# Side-chain changes at the interface of a minibinder and a GNAT acetyltransferase

The starting design is a 65-residue minibinder that lies along a strand and a neighbouring helix of its target, a GNAT family acetyltransferase from Bacteroidota. All structures and outcomes described here are computed predictions, untested by experiment.

Target sequence: MPIRYEIYFDLPPESLLRAIISLHQRVFVGQTPGELFQEFEEAKDRQMLTLVALDDQAVVGYKMGYQRKPGHFYSWLGCVSPDYRRQGIAGELMRQQHDWCKANGYRAIRTHTRNQWRDMLILNIRHGFDIIGTVTSASSPTTIVLEKTL

Starting binder sequence: MRRLVEVRVHVKNPEQFRRFLRLLERTLRRPGDDTYRRYARQARREARRARGGPAVYVRRYYRDD

Co-folded model of the target and the binder:
């Protein structure tokens, strides 16, 4: 059965958002569902773009971003279910996000990652992101800053 | 080799419809595909008539692996 992709220009319906939060928590640790929901609600007015990958009714991947400043998009959050790796889902989500950004006048996309997320770092580089710097913090691992010109 | 990609675009209001129209217009230049031309004309008519209310538009295309 083919993976279906859905695009929302703001937050998706609540039932889908809850499924996204459940998927996120399978991949990342440290935030409660309530904290994630609050972050999504706080970001909704920033020209958010939400992409969702579905296998039938199940959310198997998502990618979220928003306008960082005029002409600049920030790819904020995203992941793919561990059970669905190596099916091209992360790459398709990224390609759809970038096509939309280019069509809507964005000149650049920025994203942040860390060395512990090596597969995501490699995927970003393969899709045309350049490492443009790092941010060092006393309280967290080094953040790698990547940017792609559209 | 080739896989079918289905994308469903959810549009809630006229502003989102205009954003979708820009995305659709980016794809209008497919040589020889009159289906895209017909679909684009319909979307433009809907935008002109302020019919960009809630809707789901479905795109299907083939992508090489």
């Amino acid at each position: 059965m083919p993976i279906r992709y859905e695009i929302y220009f703001d937050l998706p319906p609540e039932s889908l958002l809850r499924a996204i939060i459940s998927l996120h928590q399978r991949v990342f640790v440290g935030q409660t569902p309530g904290e994630l929901f609050q972050e999504f609600e706080e970001a909704k007015d920033r020209q958010m773009l939400t992409l969702v990958a579905l296998d039938d009714q199940a959310v198997v991947g998502y990618k979220m971003g928003y306008q960082r400043k005029p002409g600049h998009f920030y790819s904020w959050l995203g992941c793919v279910s561990p059970d669905y790796r190596r099916q091209g889902i992360a790459g398709e989500l990224m390609r759809q996000q970038h096509d939309w950004c280019k069509a809507n006048g964005y000149r650049a996309i920025r994203t942040h990652t860390r060395n512990q997320w090596r597969d995501m770092l490699i995927l970003n580089i393969r899709h045309g992101f350049d490492i443009i710097g790092t941010v060092t913090s006393a309280s967290s691992p080094t953040t790698i800053v990547l940017e792609k010109t559209l | 080799m080739r896989r079918l990609v289905e994308v469903r675009v959810h549009v809630k209001n006229p502003e989102q419809f205009r954003r979708f129209l820009r995305l659709l217009e980016r794809t209008l230049r497919r040589p020889g595909d009159d289906t895209y031309r017909r679909y684009a004309r319909q979307a433009r008519r809907e935008a002109r008539r302020a019919r960009g209310g809630p809707a789901v538009y479905v795109r299907r295309y083939y992508r090489d692996d």

The binder's first strand pairs with the backbone of target Y5 and I7. Its first helix covers target F9, W100 and A103, while Y61 and R63 on its second strand reach target E92, R95 and Q96. Each trial changes the best design so far, called the reference, and is judged against it.

## The first helix and the following loop

Trial 1 makes R26L in a binder loop, where the arginine rests against target K102 and A103. Predicted binding is flat against the reference, which stays. Leucine touches only A103, so the contact with K102 seems to matter little here.

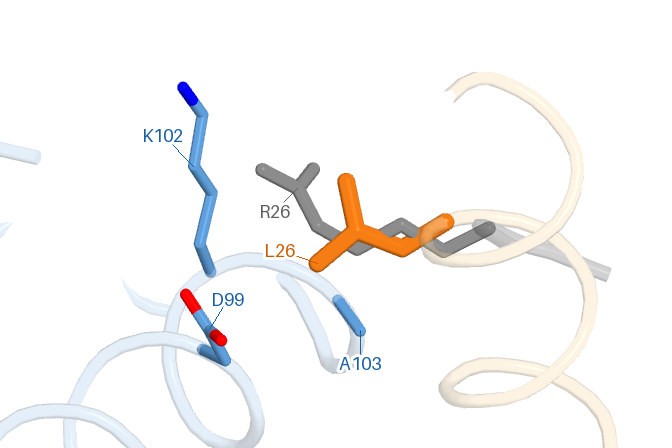
R26L beside target D99, K102 and A103, with the old side chain gray, the new one orange and target residues blue. Each close-up shows one of several predicted models, with close polar atoms joined by dashes; the text counts only contacts that most of the models share.

Trial 2, L23I, alters a helix residue that lies against target W100 and A103. The modelled interaction benefits, and the variant becomes the reference. Isoleucine keeps both contacts and adds target F9 and N104, suggesting that its shape fits the patch better in this background.

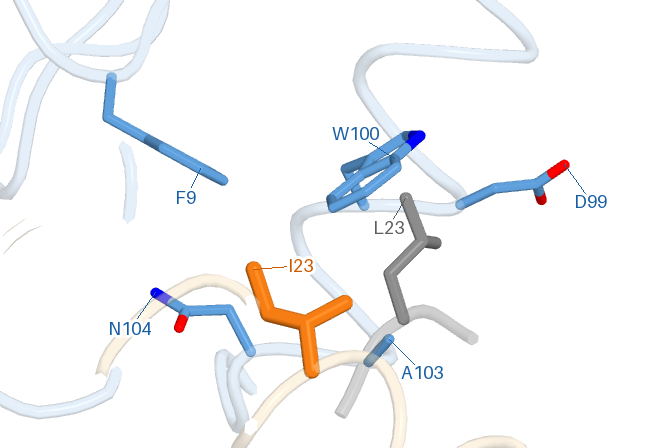
L23I among target F9, W100, A103 and N104.

## The paired strand

Trial 3, R8G, removes a side chain that lies across target R4 and E6, at a position whose backbone hydrogen-bonds to target Y5 and I7. Predicted affinity falls sharply relative to the reference. No reliable binding pose emerges, perhaps because flexible glycine both loses the side-chain contacts and loosens the strand.

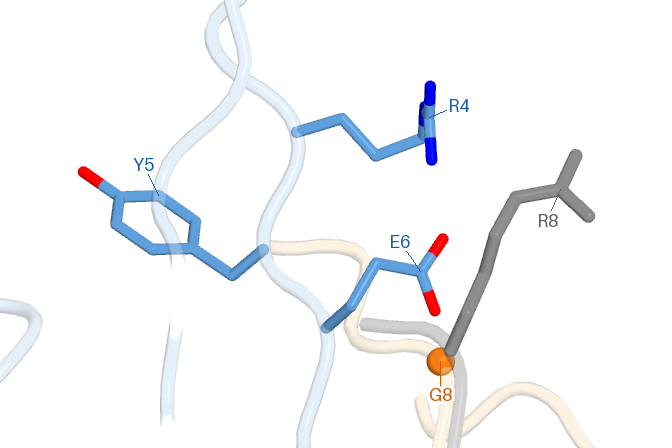
R8G opposite target R4, Y5 and E6.

Trial 4, V5I, enlarges a residue touching target Y5. Computed binding is level with the reference, so valine stays. Isoleucine also reaches target E92, but losses elsewhere, including the contact of binder I23 with target F9, may offset this.

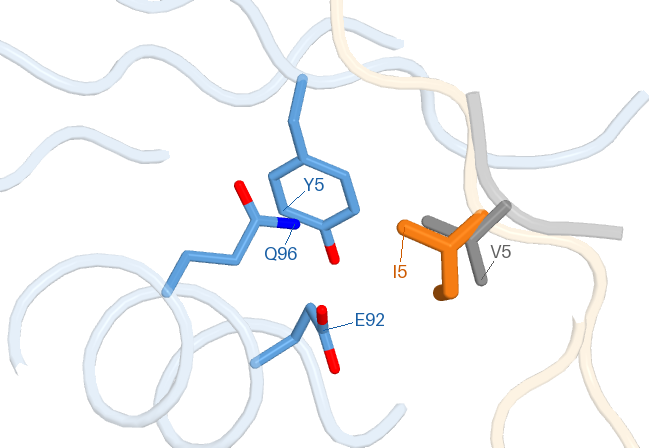
V5I near target Y5, E92 and Q96.

Trial 5 is H10K/I23V. Binder H10 hydrogen-bonds to target E6 and Y8, while I23 sits in the patch around target W100. The predicted interaction suffers greatly. The binder cannot be placed with confidence, and either change could be responsible.

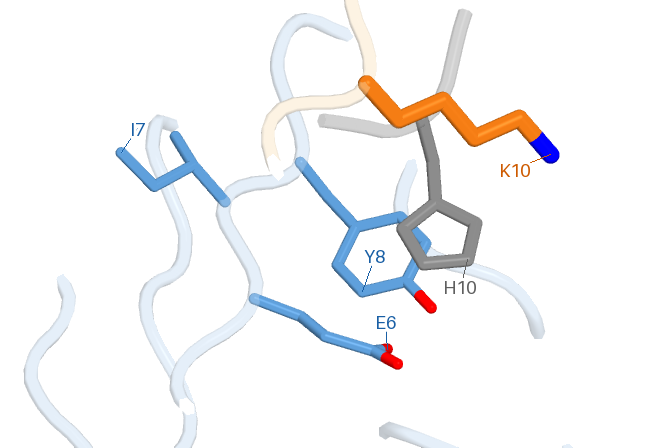
H10K with target E6, I7 and Y8.

Trial 6, V9Y, puts an aromatic ring where valine meets target I7, F9 and W100. Expected affinity roughly matches the reference, which is retained. Tyrosine keeps I7 and F9 but not W100, so the site apparently accepts the ring without rewarding it.

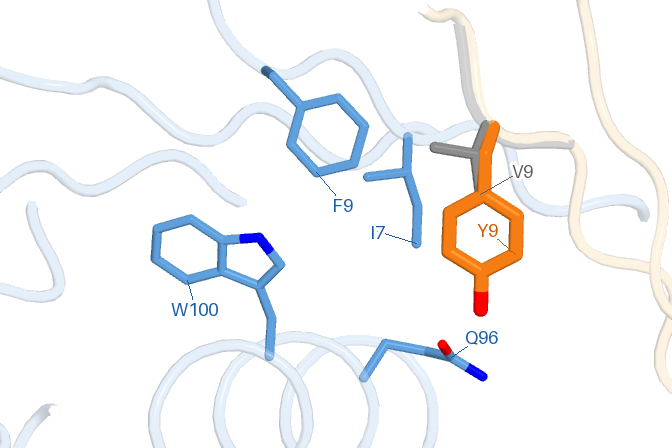
V9Y beside target I7, F9 and W100.

## Around target Y8 and F9

Trial 7, R19K/F20R, alters two helix residues that touch target F9. Binder R19 also hydrogen-bonds to the backbone of target Q47 and M48, and F20 meets target W100. Predicted binding drops far below the reference. No dependable pose remains; a charge in place of phenylalanine plausibly suits this aromatic patch poorly, although the two changes are not separated.

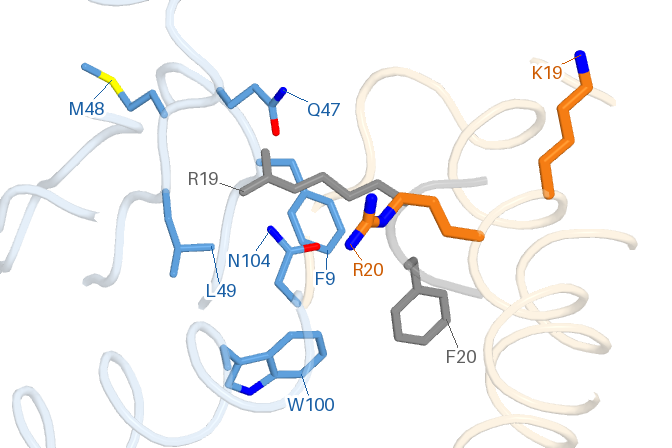
R19K/F20R laid onto the earlier design's pose, near target F9, Q47, M48 and W100.

Trial 8, V5I/R19M, revisits the valine beside target Y5 and the arginine spanning target F9, Q47 and M48. The computed interaction benefits, and both changes are carried forward. Binder I5 again adds target E92, while M19 touches only F9. Since V5I alone is neutral, the gain probably depends on methionine, whose flexible, nonpolar chain suits an aromatic face.

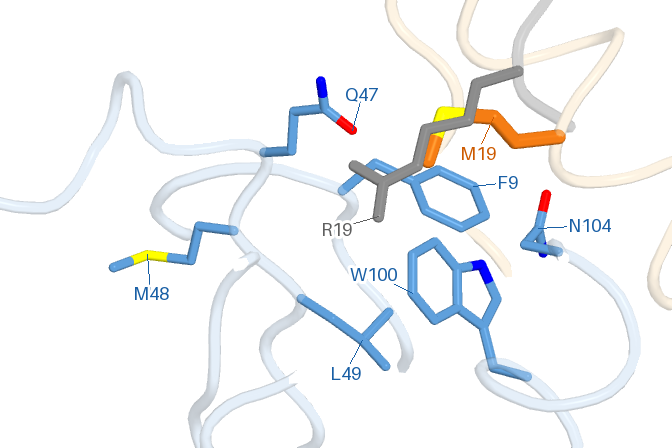
R19M with target F9, Q47, M48 and W100.

Trial 9, M19Y, replaces that methionine against target F9. Modelled affinity is greatly decreased relative to the reference. The pose becomes uncertain, possibly because a rigid ring cannot settle where methionine does.

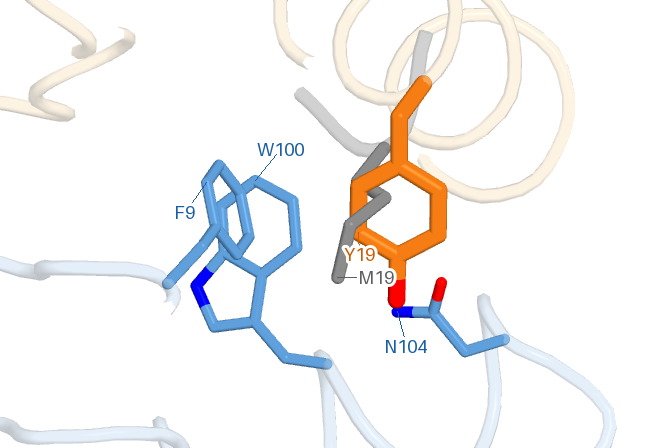
M19Y near target F9, W100 and N104.

Trial 10, H10L, changes only the histidine bonded to target E6 and Y8. Predicted binding is far down on the reference. The variant has no trustworthy placement. Leucine cannot form side-chain hydrogen bonds, and a need for histidine's particular polar geometry would also fit the H10K/I23V result.

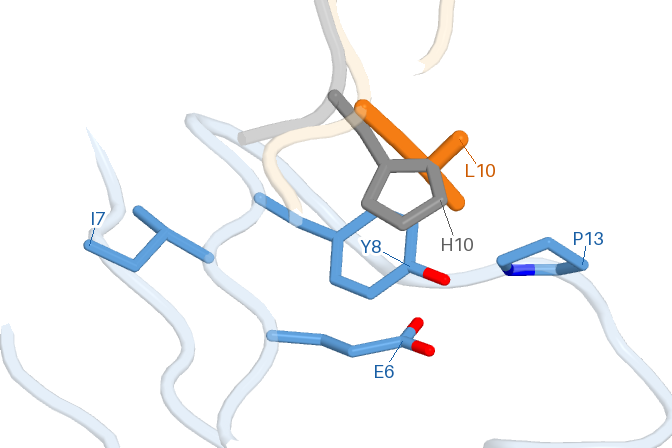
H10L laid onto the earlier design's pose, beside target E6, I7 and Y8.

## Along the target helix

Trial 11, R63H, replaces an arginine that forms a salt bridge with target E92 and lies alongside target R95. The modelled interaction suffers badly. Histidine hydrogen-bonds to R95 but loses the bridge, which suggests that pairing with E92 outweighs any repulsion between the two arginines.

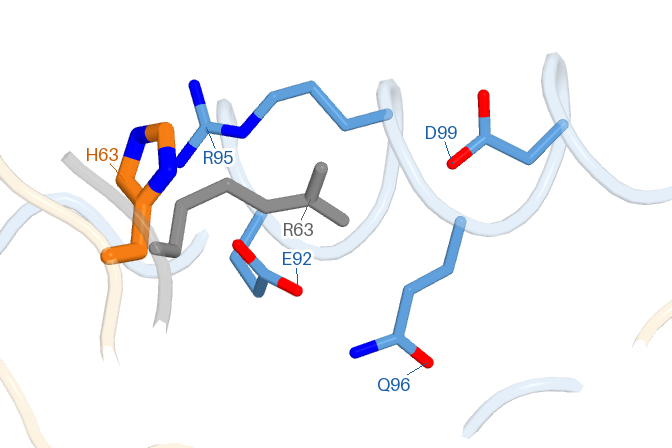
R63H facing target E92 and R95.

Trial 12, I23L, restores the starting residue at a position where isoleucine now touches only target W100. Predicted affinity increases, and this design becomes the reference. Leucine contacts target D99 as well as W100, and binder T27 also reaches D99. The contrast with trial 2 suggests that the preferred shape depends on the surroundings, which now include binder M19 one helical turn away.

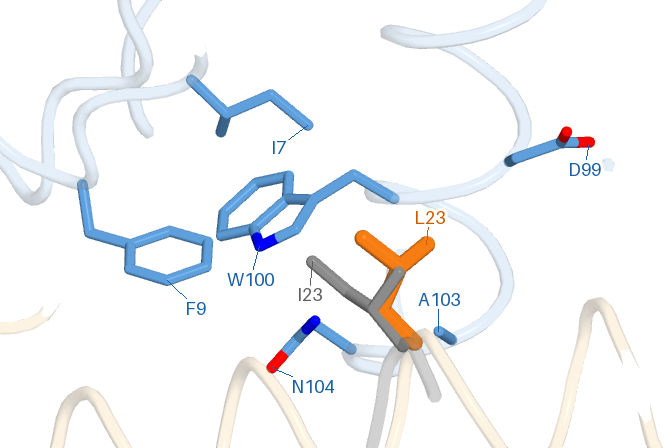
I23L among target F9, D99, W100 and A103.

## Across both strands and the first helix

Trial 13, E6N, removes a charge from a binder residue whose backbone hydrogen-bonds to target Y5. Expected binding is flat, and the reference stands. Asparagine keeps the same bond, consistent with a position that acts through its backbone.

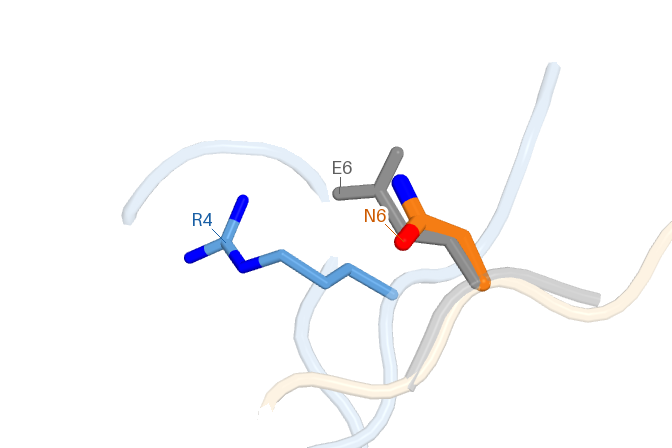
E6N on the binder, next to target R4.

Trial 14, R63K, keeps the positive charge of the residue paired with target E92. The computed interaction suffers. Lysine stays close to the like-charged target R95 but makes no salt bridge, so arginine's reach and broad charged group appear to matter.

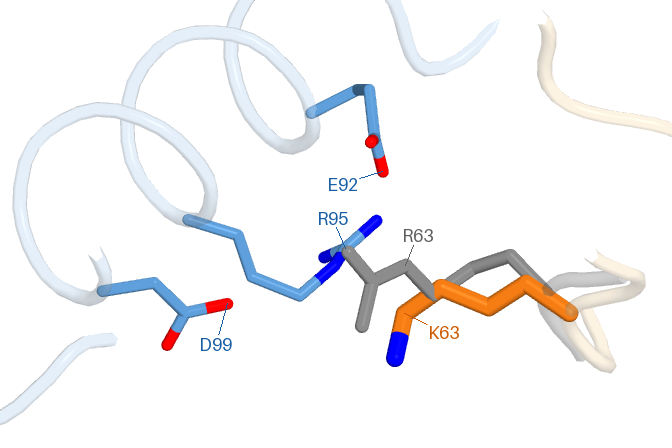
R63K with target E92, R95 and D99.

Trial 15, M19Q, exchanges the methionine on target F9 for a polar residue of similar length. Predicted affinity falls far short of the reference. Glutamine still touches F9, while binder T27 loses target D99. An amide is probably a poorer partner for the ring because it is costly to remove from water.

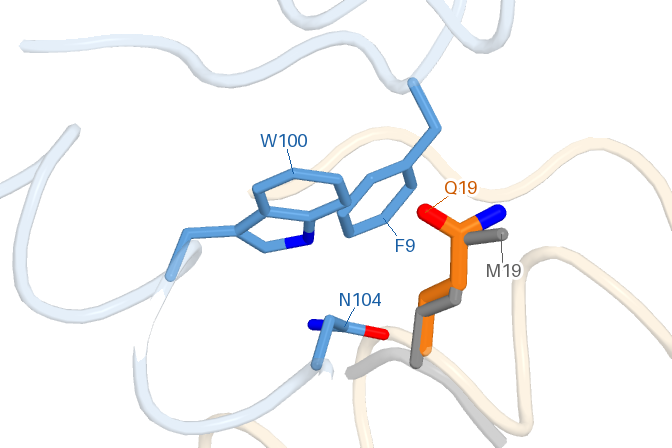
M19Q beside target F9, W100 and N104.

## The loops and strand contacts

Trial 16 is I5K/R26Y. Binder I5 touches target Y5 and E92, and R26 lies against target A103 and the like-charged K102. Modelled binding is up on the reference, and both changes are kept. K5 has no persistent target contact, whereas Y26 spreads over target D99, K102 and A103, and binder R59 gains a salt bridge to D99. Broader contact and less repulsion may explain the gain, but neither change is tested alone.

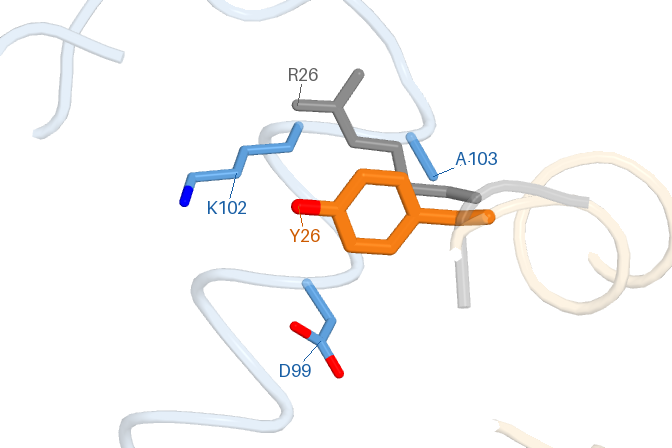
R26Y against target D99, K102 and A103.

Trial 17, V9L/Y26F, changes the valine on target I7 and F9 and the tyrosine on target D99, K102 and A103. The predicted interaction suffers severely. With no credible pose, the contacts cannot explain why this conservative pair costs so much.

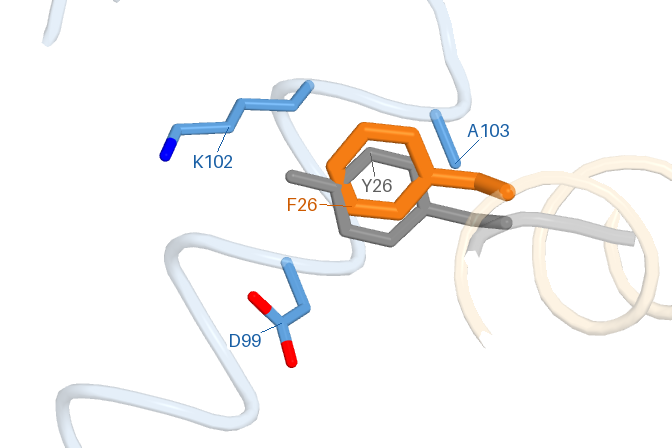
Y26F with target D99, K102 and A103.

Trial 18, K12L/Y61I, replaces a lysine salt-bridged to target D10 and a tyrosine hydrogen-bonded to target E92 and Q96. Computed affinity decreases steeply relative to the reference. The binder's position is unresolved. Neither new side chain can make those polar bonds, which is a likely cause, though the share of each is unknown.

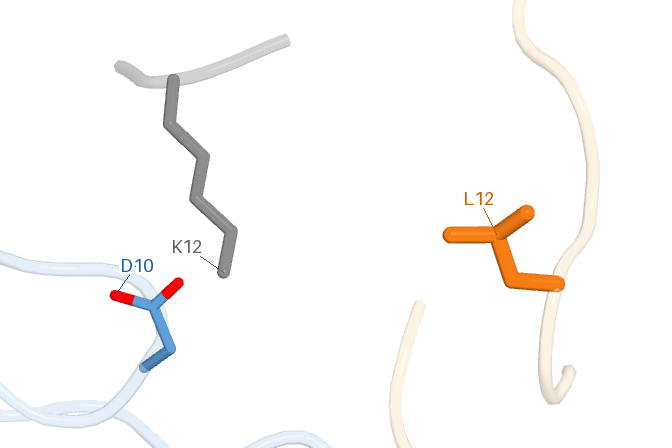
K12L laid onto the earlier design's pose, near target D10.

## What the target favours

The best design is that of trial 16. It differs from the start by V5K/R19M/R26Y and is predicted to bind far better.

Final binder sequence: MRRLKEVRVHVKNPEQFRMFLRLLEYTLRRPGDDTYRRYARQARREARRARGGPAVYVRRYYRDD

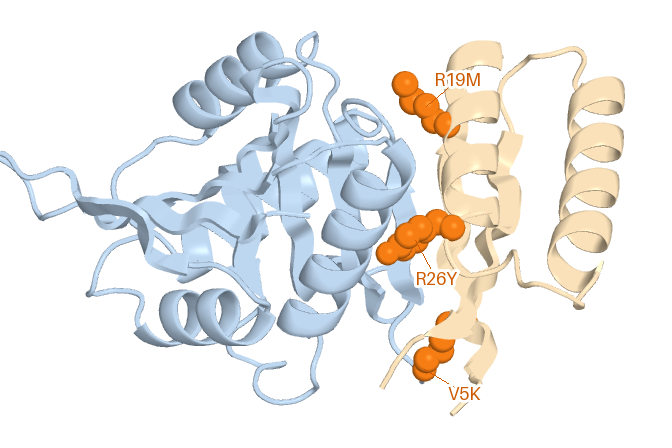
The final complex, with the target pale blue, the binder pale orange and side chains that differ from the start as orange spheres.

The predictions favour a binder strand paired with target Y5 and I7, with R8 beside target E6 and H10 bonded to target E6 and Y8. Over target F9 and W100 they favour nonpolar side chains: methionine at binder position 19 and, in its company, leucine at 23. Along the target helix they prefer arginine at 63 to pair with target E92, and tyrosine at 26, at least when introduced with lysine at 5. Binder K12, R59 and Y61 supply further polar contacts, while positions 5, 6 and 9 tolerate isoleucine, asparagine and tyrosine respectively.

The predictions argue against glycine at binder position 8, leucine at 10, tyrosine or glutamine at 19, and histidine or lysine at 63. They also disfavour H10K/I23V, R19K/F20R, V9L/Y26F and K12L/Y61I, each judged only as a pair.